# Side-chain substitutions in a minibinder against a DUF4911 domain-containing protein

Target, a bacterial DUF4911 domain-containing protein: MLLRYFRVDRRDIGYFRFTLEAYEGLATLSTLDAQNGIVVLSIPECFAEDVAALLTALAHEMSLTEISFSDDLALPLPLKQETHNDS

Starting minibinder, 75 residues: MDREELRRKFEEKYEKEKEKFSESELGIAEYAILINFRVLVRVPMSDERKERQIERFFRKVKEFVKEEAEEERND

Predicted structure:
Amino acid sequence: MLLRYFRVDRRDIGYFRFTLEAYEGLATLSTLDAQNGIVVLSIPECFAEDVAALLTALAHEMSLTEISFSDDLALPLPLKQETHNDS
Amino acid sequence: MDREELRRKFEEKYEKEKEKFSESELGIAEYAILINFRVLVRVPMSDERKERQIERFFRKVKEFVKEEAEEERND
């Protein structure tokens, strides 16, 4: 079982989980920190390539930032506080 | 299956389903449809598997939309 960690927009967690569930048996999503959008995927090794292709495709549709697990995961690498308020 | 054919399949199924949703549910459903349509455009899957994913998506989307709509009310 492979573990991969991501930071996503909180509002996208449900859509991320639903998209993964539509592909039954590929991966399971668990939320580690809902406030900061930290999730972990449990990926069977035999599906690792299929899940990688799915994640690459999904990254075009929502902000997915893969992060490294460490004992400091409570404070993942900080992103700049940039907003998309260019209107 | 190319992008235009995928779009047509999603639009045909959505057109049949959208009258069953409230206004707030339509927003949730449309975003989920957009994401999954664009994902299927990019993934290297056979046409047969893509068709199965479209059918599975629309079978599950109503429950997902209801759950998301209820969570928004409880916020």

The site on the target was mostly helical. Gly14, Tyr15, Phe18 and Thr19 lay along one stretch, followed by a loop bearing Tyr23 and Glu24, while Ala53, Ala57, Leu58, His60 and Glu61 formed a second helical patch. Binder helix 2 ran from the target's Tyr15 to this second patch, and helix 3 covered the target's Phe18. All structures and binding effects described here are computational predictions, with no experimental measurements behind them.

Each mutant was compared with the reference, the best design up to that point, which was initially the starting sequence. Substitutions always refer to the binder.

## Phe64Tyr

Phe64Tyr, in helix 3, was predicted to bind worse. The original ring lay against target Gly14, Tyr15 and Phe18. Tyrosine kept the aromatic neighbours but left Gly14, and binder Ile28 and Tyr31 came away from target Tyr15. A glycine exposes backbone against which a ring can lie closely, and the added hydroxyl may have disturbed that fit.

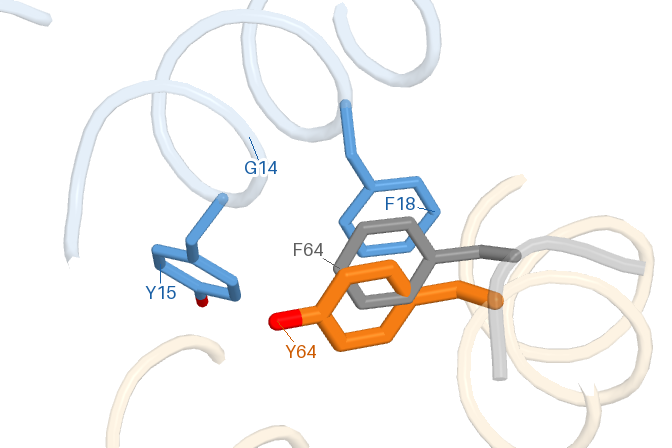
Phe64Tyr beside target Gly14, Tyr15 and Phe18, with the old side chain gray, the new one orange and the target residues blue. Only one of the repeated predictions is pictured each time, with dashes for its possible hydrogen bonds; the text follows the consensus of the predictions, so the two can differ.

## Arg38Tyr/Phe64Tyr

The double mutant Arg38Tyr/Phe64Tyr ranked far lower than the reference. In helix 2, Arg38 had formed a salt bridge with target Glu61, which an uncharged tyrosine cannot reproduce. Losing it may have compounded the effect of Phe64Tyr, but the binder could not be placed reliably enough to read its new contacts.

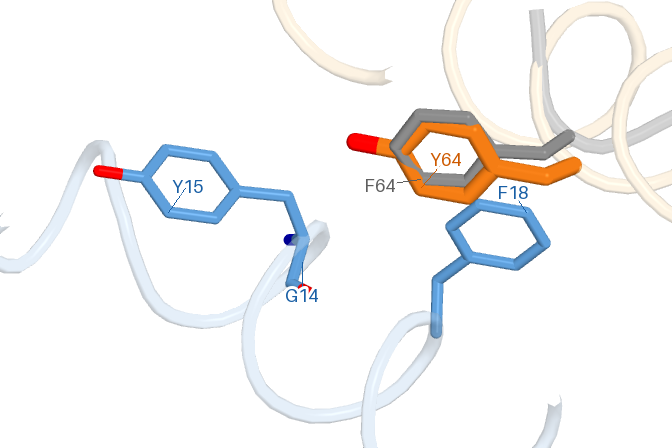
The Phe64Tyr substitution of the double mutant, with target Gly14, Tyr15 and Phe18.

## Phe57Asn

Phe57Asn was predicted to be tolerated, leaving the ranking about level. The helix 3 phenylalanine had rested on target Phe18. The smaller, polar asparagine still met that ring and also reached target Ala22, while binder Asn36 gained contact with Phe18. An aromatic side chain thus seemed dispensable here, and the reference was retained.

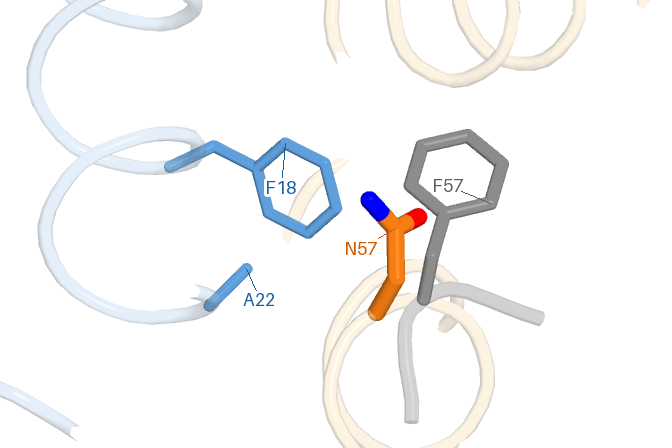
Phe57Asn with target Phe18 and Ala22.

## Arg38Tyr/Arg42His

Changing two helix 2 arginines, in Arg38Tyr/Arg42His, was predicted to be damaging. Both had formed salt bridges with target Glu61, and Arg42 had also lain along target Ala57 and His60. Tyr38 settled against all three residues, whereas the shorter His42 only grazed Ala57. The ring's packing apparently did not make up for leaving the glutamate without these charged partners.

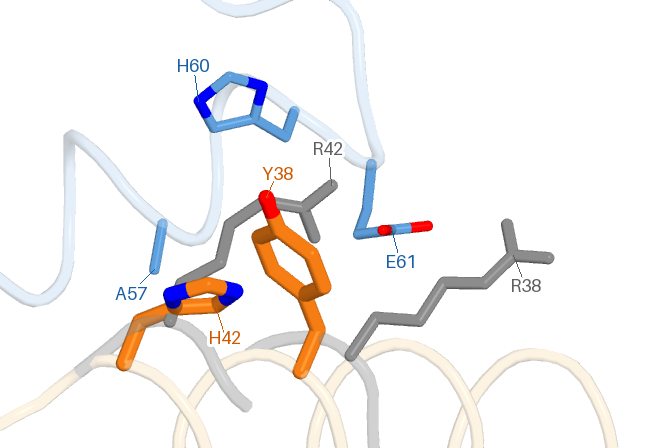
Arg38Tyr/Arg42His with target Ala57, His60 and Glu61.

## Arg42His/Pro44Ile

Arg42His/Pro44Ile also ranked lower. Histidine again gave up the salt bridge to target Glu61 and merely brushed target Ala53 and Ala57. In the loop after helix 2, Pro44 had rested on Ala53, but isoleucine found no lasting contact. Proline restricts the backbone, so its removal may also have loosened the loop, although the two effects could not be separated.

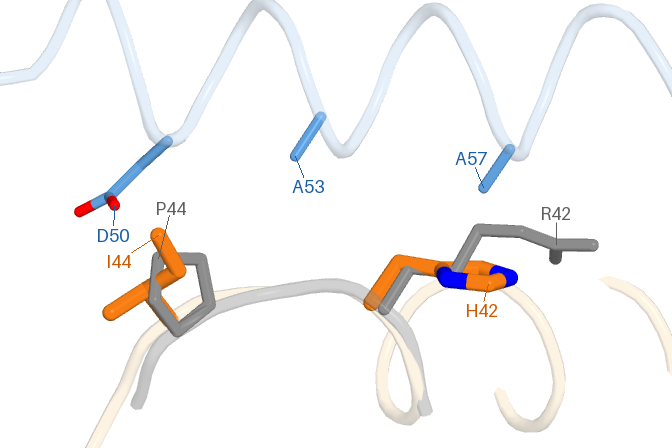
Arg42His/Pro44Ile with target Asp50, Ala53 and Ala57, the old binder superimposed on the new pose.

## Asn36Thr/Val39Met

The helix 2 mutant Asn36Thr/Val39Met was predicted to bind much worse. Asn36 had hydrogen-bonded to target Thr19, whereas threonine bonded to target Tyr15, which lost its contact with binder Ala32. Val39 had fitted against target Ala57 and Leu58, and methionine extended further, to Thr19, Tyr23 and Leu54. Wider contact did not mean a better fit: the long side chain may have crowded this hydrophobic patch, or the redirected hydrogen bond may have shifted the helix.

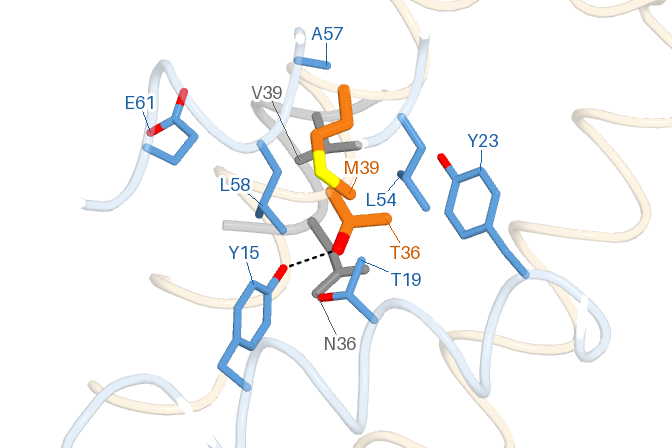
Asn36Thr/Val39Met with target Tyr15, Thr19, Tyr23, Leu54, Ala57, Leu58 and Glu61.

## Ala32Tyr

On its own, Ala32Tyr lowered the ranking. The alanine's methyl group had sat against target Tyr15, between binder Ile28 and Ile35 on the same face of helix 2. Tyrosine still touched Tyr15, but binder Ile28 and Tyr31 no longer did. The bulky ring probably acted as a wedge where a small residue had allowed close approach.

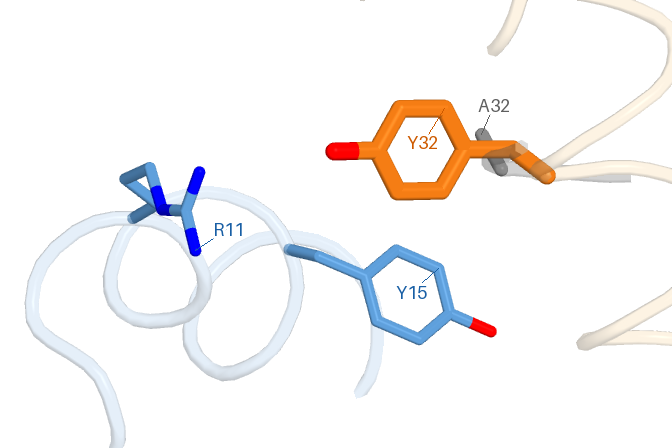
Ala32Tyr with target Arg11 and Tyr15.

## Val39Ile/Phe64Ile

Val39Ile/Phe64Ile was predicted to be severely damaging. Ile39 preserved valine's contacts with target Ala57 and Leu58 and added Tyr23. Ile64, however, held only target Phe18, having lost Gly14 and Tyr15. A branched aliphatic group is probably a poor replacement for a flat ring there, though the extra bulk at position 39 could also have contributed.

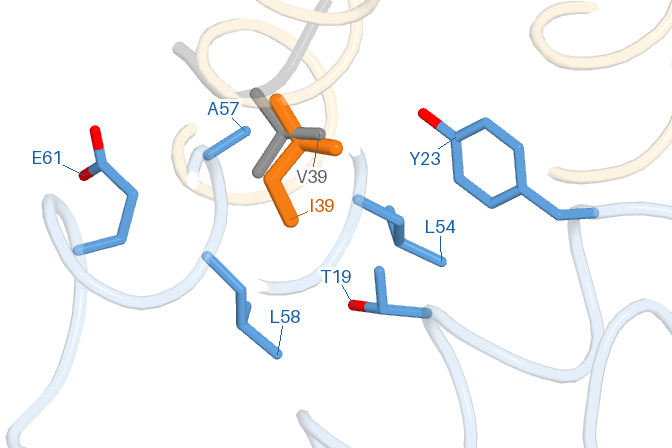
The Val39Ile substitution with target Thr19, Tyr23, Leu54, Ala57, Leu58 and Glu61.

## Ile28Leu/Val39Gln

With Ile28Leu/Val39Gln, the design fell far below the reference. Ile28 had packed against target Tyr15, and Val39 against target Ala57 and Leu58. No dependable arrangement of the mutant complex emerged. A polar amide on a hydrophobic patch seemed a likelier cause than the exchange of isoleucine for its isomer, but neither was tested alone.

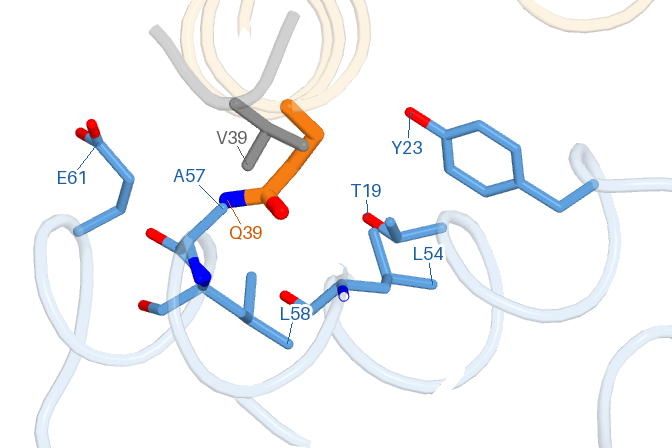
The Val39Gln substitution with target Thr19, Tyr23, Leu54, Ala57, Leu58 and Glu61.

## Ala32Lys

The single mutant Ala32Lys was predicted to bind far worse. Its position on the target was too uncertain for contacts to be assigned. Lysine brought both length and charge to the spot where alanine had lain against target Tyr15. Together with Ala32Tyr, this suggested that there was little room for a large side chain of either kind.

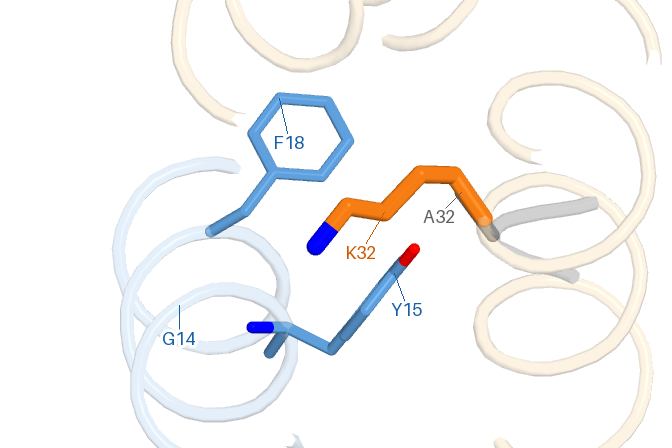
Ala32Lys with target Gly14, Tyr15 and Phe18, the mutant superimposed on the earlier design's pose.

## Tyr31Gly

Tyr31Gly left the ranking essentially unchanged and was not adopted. The helix 2 tyrosine had packed against target Tyr15, which glycine scarcely reached. Elsewhere, binder Arg56 gained a salt bridge with target Glu24, and binder Leu40 met target Tyr23. Either the ring had contributed little or these gains offset its removal.

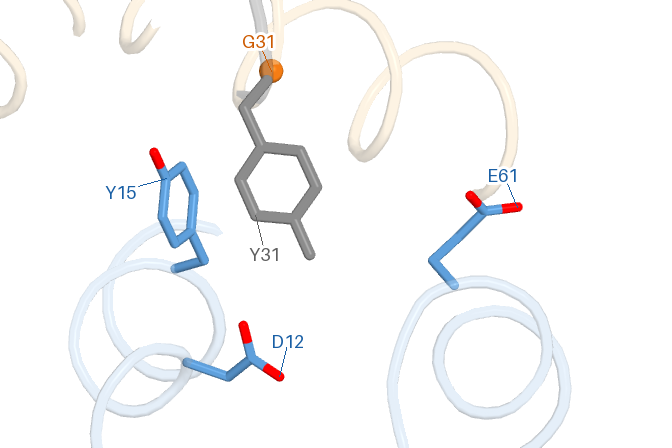
Tyr31Gly with target Asp12, Tyr15 and Glu61.

## Arg49Lys/Phe64Arg

Weaker binding was predicted for Arg49Lys/Phe64Arg, both in helix 3. Arg49 had only skimmed target Leu26, and lysine made no persistent contact. Arg64 stayed on target Phe18 and formed a salt bridge with Glu21, but it left Gly14 and Tyr15 and approached the target's positively charged Arg17. Repulsion and lost ring packing plausibly outweighed the new ion pair.

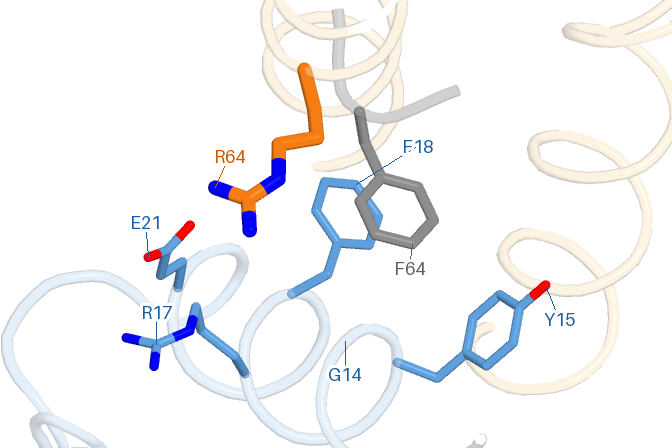
The Phe64Arg substitution with target Gly14, Tyr15, Arg17, Phe18 and Glu21.

## Tyr31His/Arg42Asn

Tyr31His/Arg42Asn was predicted to be tolerated, with no clear gain, so the reference stood. His31 took over tyrosine's contact with target Tyr15. Asn42 lost arginine's contacts with target His60 and Glu61 and barely reached Ala57, while binder Val43 gained target Leu54. The Arg42 salt bridge thus appeared dispensable in this combination, so its loss alone may not explain the two Arg42His mutants.

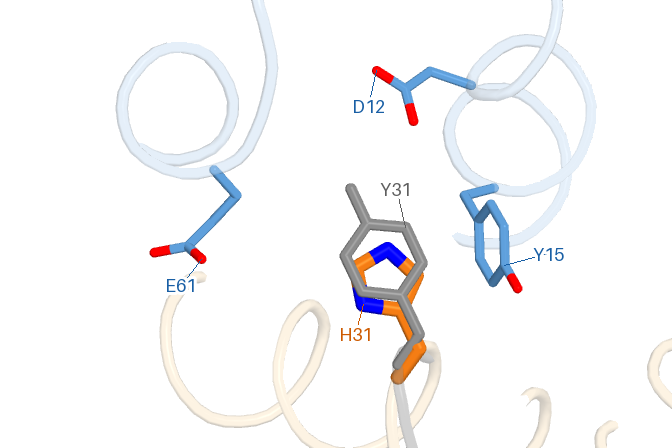
The Tyr31His substitution with target Asp12, Tyr15 and Glu61.

## Asn36Gln/Glu71Arg

Asn36Gln/Glu71Arg was predicted to bind better and became the new reference. The longer Gln36 gave up the hydrogen bond to target Thr19 and lightly touched Thr19, Ala22 and Tyr23. Near the end of helix 3, Glu71 had made no steady contact, and arginine just reached target Gly14. The binder's terminal Asp75 also gained a salt bridge with target Arg10. The charge reversal may have helped position that end of the chain, but such light contacts did not establish which substitution was responsible.

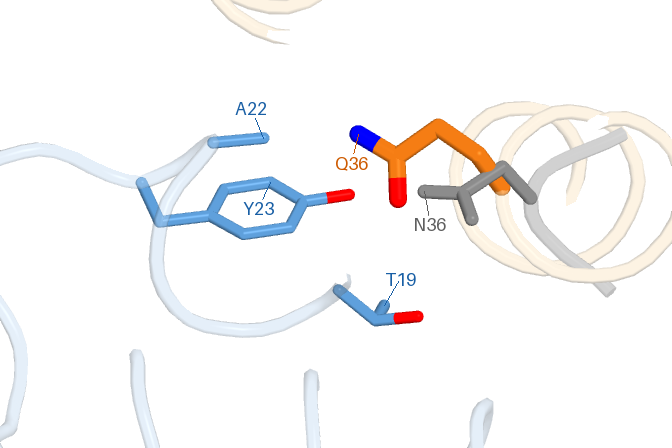
The Asn36Gln substitution with target Thr19, Ala22 and Tyr23.

## Phe64Tyr, revisited

Introduced into the new reference, Phe64Tyr again ranked lower. This time tyrosine kept target Gly14 as well as Tyr15 and Phe18, so separation from Gly14 could not be the whole explanation. Target Tyr15 gained hydrogen bonds with binder Ala32 and Gln36 but lost its packing against Ile28, Tyr31 and Glu68. Disturbed packing around Tyr15 was common to both single mutants and was the more likely cost.

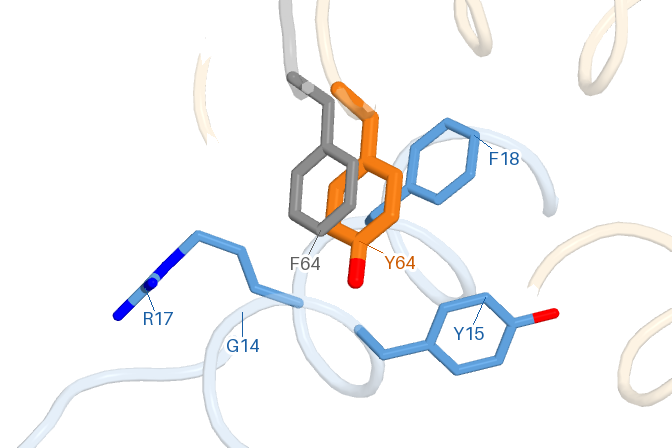
Phe64Tyr with target Gly14, Tyr15, Arg17 and Phe18.

## Arg56Met/Phe64Trp

A large loss in binding was predicted for Arg56Met/Phe64Trp. In helix 3, Met56 preserved arginine's packing against target Ala22 and Glu24 but not its hydrogen bond to the backbone of target Glu21. Trp64 held target Tyr15 and Phe18 but left Gly14, and binder Ile28, Tyr31 and Glu68 again parted from Tyr15. The resemblance to Phe64Tyr suggested an oversized ring, although the lost hydrogen bond may have added to the damage.

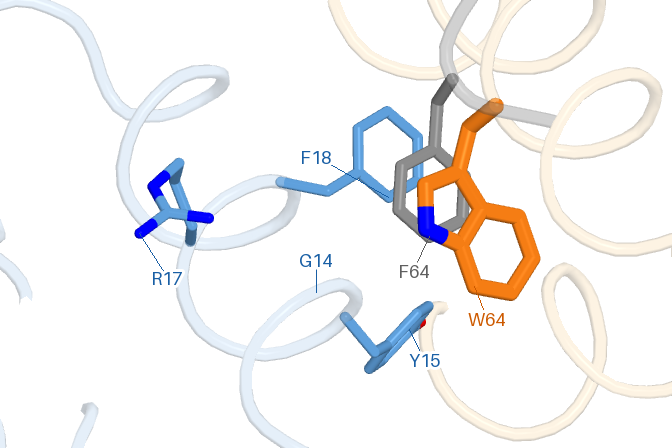
The Phe64Trp substitution with target Gly14, Tyr15, Arg17 and Phe18.

## Leu40Arg

Leu40Arg was predicted to be strongly advantageous, and this mutant replaced the reference. The helix 2 leucine had packed against target Tyr23, whereas arginine only brushed Ala22 and Tyr23. Binder Gln36 now packed against and hydrogen-bonded to target Thr19, and binder Val43 replaced Pro44 on target Ala53. Binder Ile35 left target Glu61, and binder Gln53 lost a hydrogen bond to the Tyr23 backbone. A positive charge may suit the neighbourhood of the target's Glu21 and Glu24, but arginine's own contacts did not explain so large a gain.

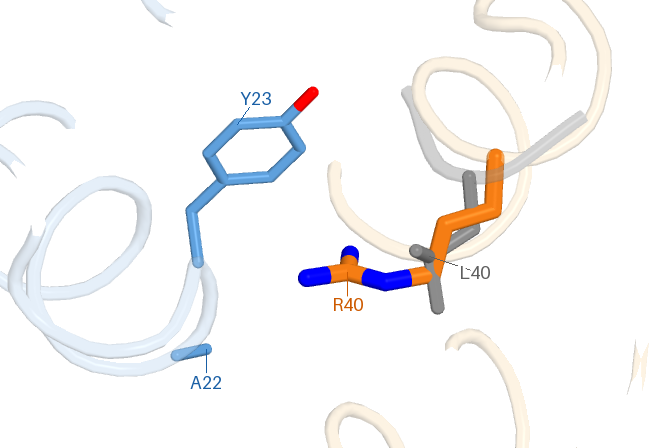
Leu40Arg with target Ala22 and Tyr23.

## Arg56Tyr

Arg56Tyr ranked about level with the reference and was not carried forward. Arginine had lain against target Glu24, while tyrosine packed against target Glu21 and Ala22, and binder Val61 lost contact with target Phe18. One set of contacts seemed to compensate for the other, suggesting that position 56 did not require a charge.

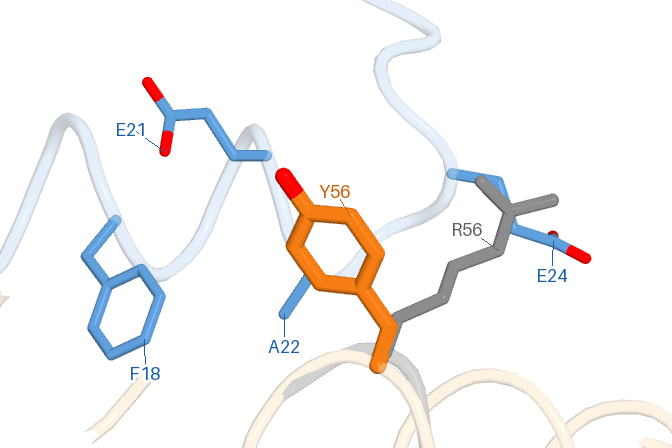
Arg56Tyr with target Phe18, Glu21, Ala22 and Glu24.

## The final design and what the target favors

The best design overall carried Asn36Gln/Leu40Arg/Glu71Arg. It was predicted to bind far better than the starting minibinder, through a confidently modelled interface.

Final sequence: MDREELRRKFEEKYEKEKEKFSESELGIAEYAILIQFRVRVRVPMSDERKERQIERFFRKVKEFVKEEAERERND

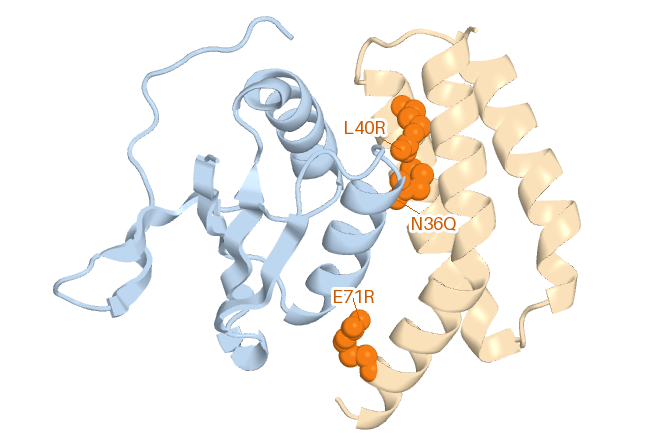
The final complex, with the target pale blue, the binder pale orange and the side chains that differ from the start shown as orange spheres.

The predictions favored close packing around the target's Tyr15 and Phe18. Binder Ile28, Tyr31, Ala32, Ile35 and Glu68 surrounded Tyr15, binder Phe57, Lys60 and Val61 covered Phe18, and Phe64 bridged both rings beside target Gly14. Phenylalanine was preferred at position 64 and a small residue at 32, as every mutant that changed either ranked lower. Compact, hydrophobic valine was favored at 39, against target Ala57 and Leu58, although its replacements were tested only alongside other substitutions.

Around this core, the predictions favored polar and charged side chains. Arginine at 40 had the clearest support, followed by the pairing of Gln36, which ultimately bonded to target Thr19, with Arg71. Arg38 appeared worth keeping opposite target Glu61. In the final model, binder Arg49, Arg52 and Gln53 engaged target Glu24, with Arg49 also reaching Asp50, and binder Asp75 paired with target Arg10. Positions 31, 56 and 57 accepted quite different side chains, as did 42 in one combination.

The predictions argued against bulk or charge at position 32, longer or polar residues at 39, and any replacement at 64 that disturbs the packing around the target's Tyr15.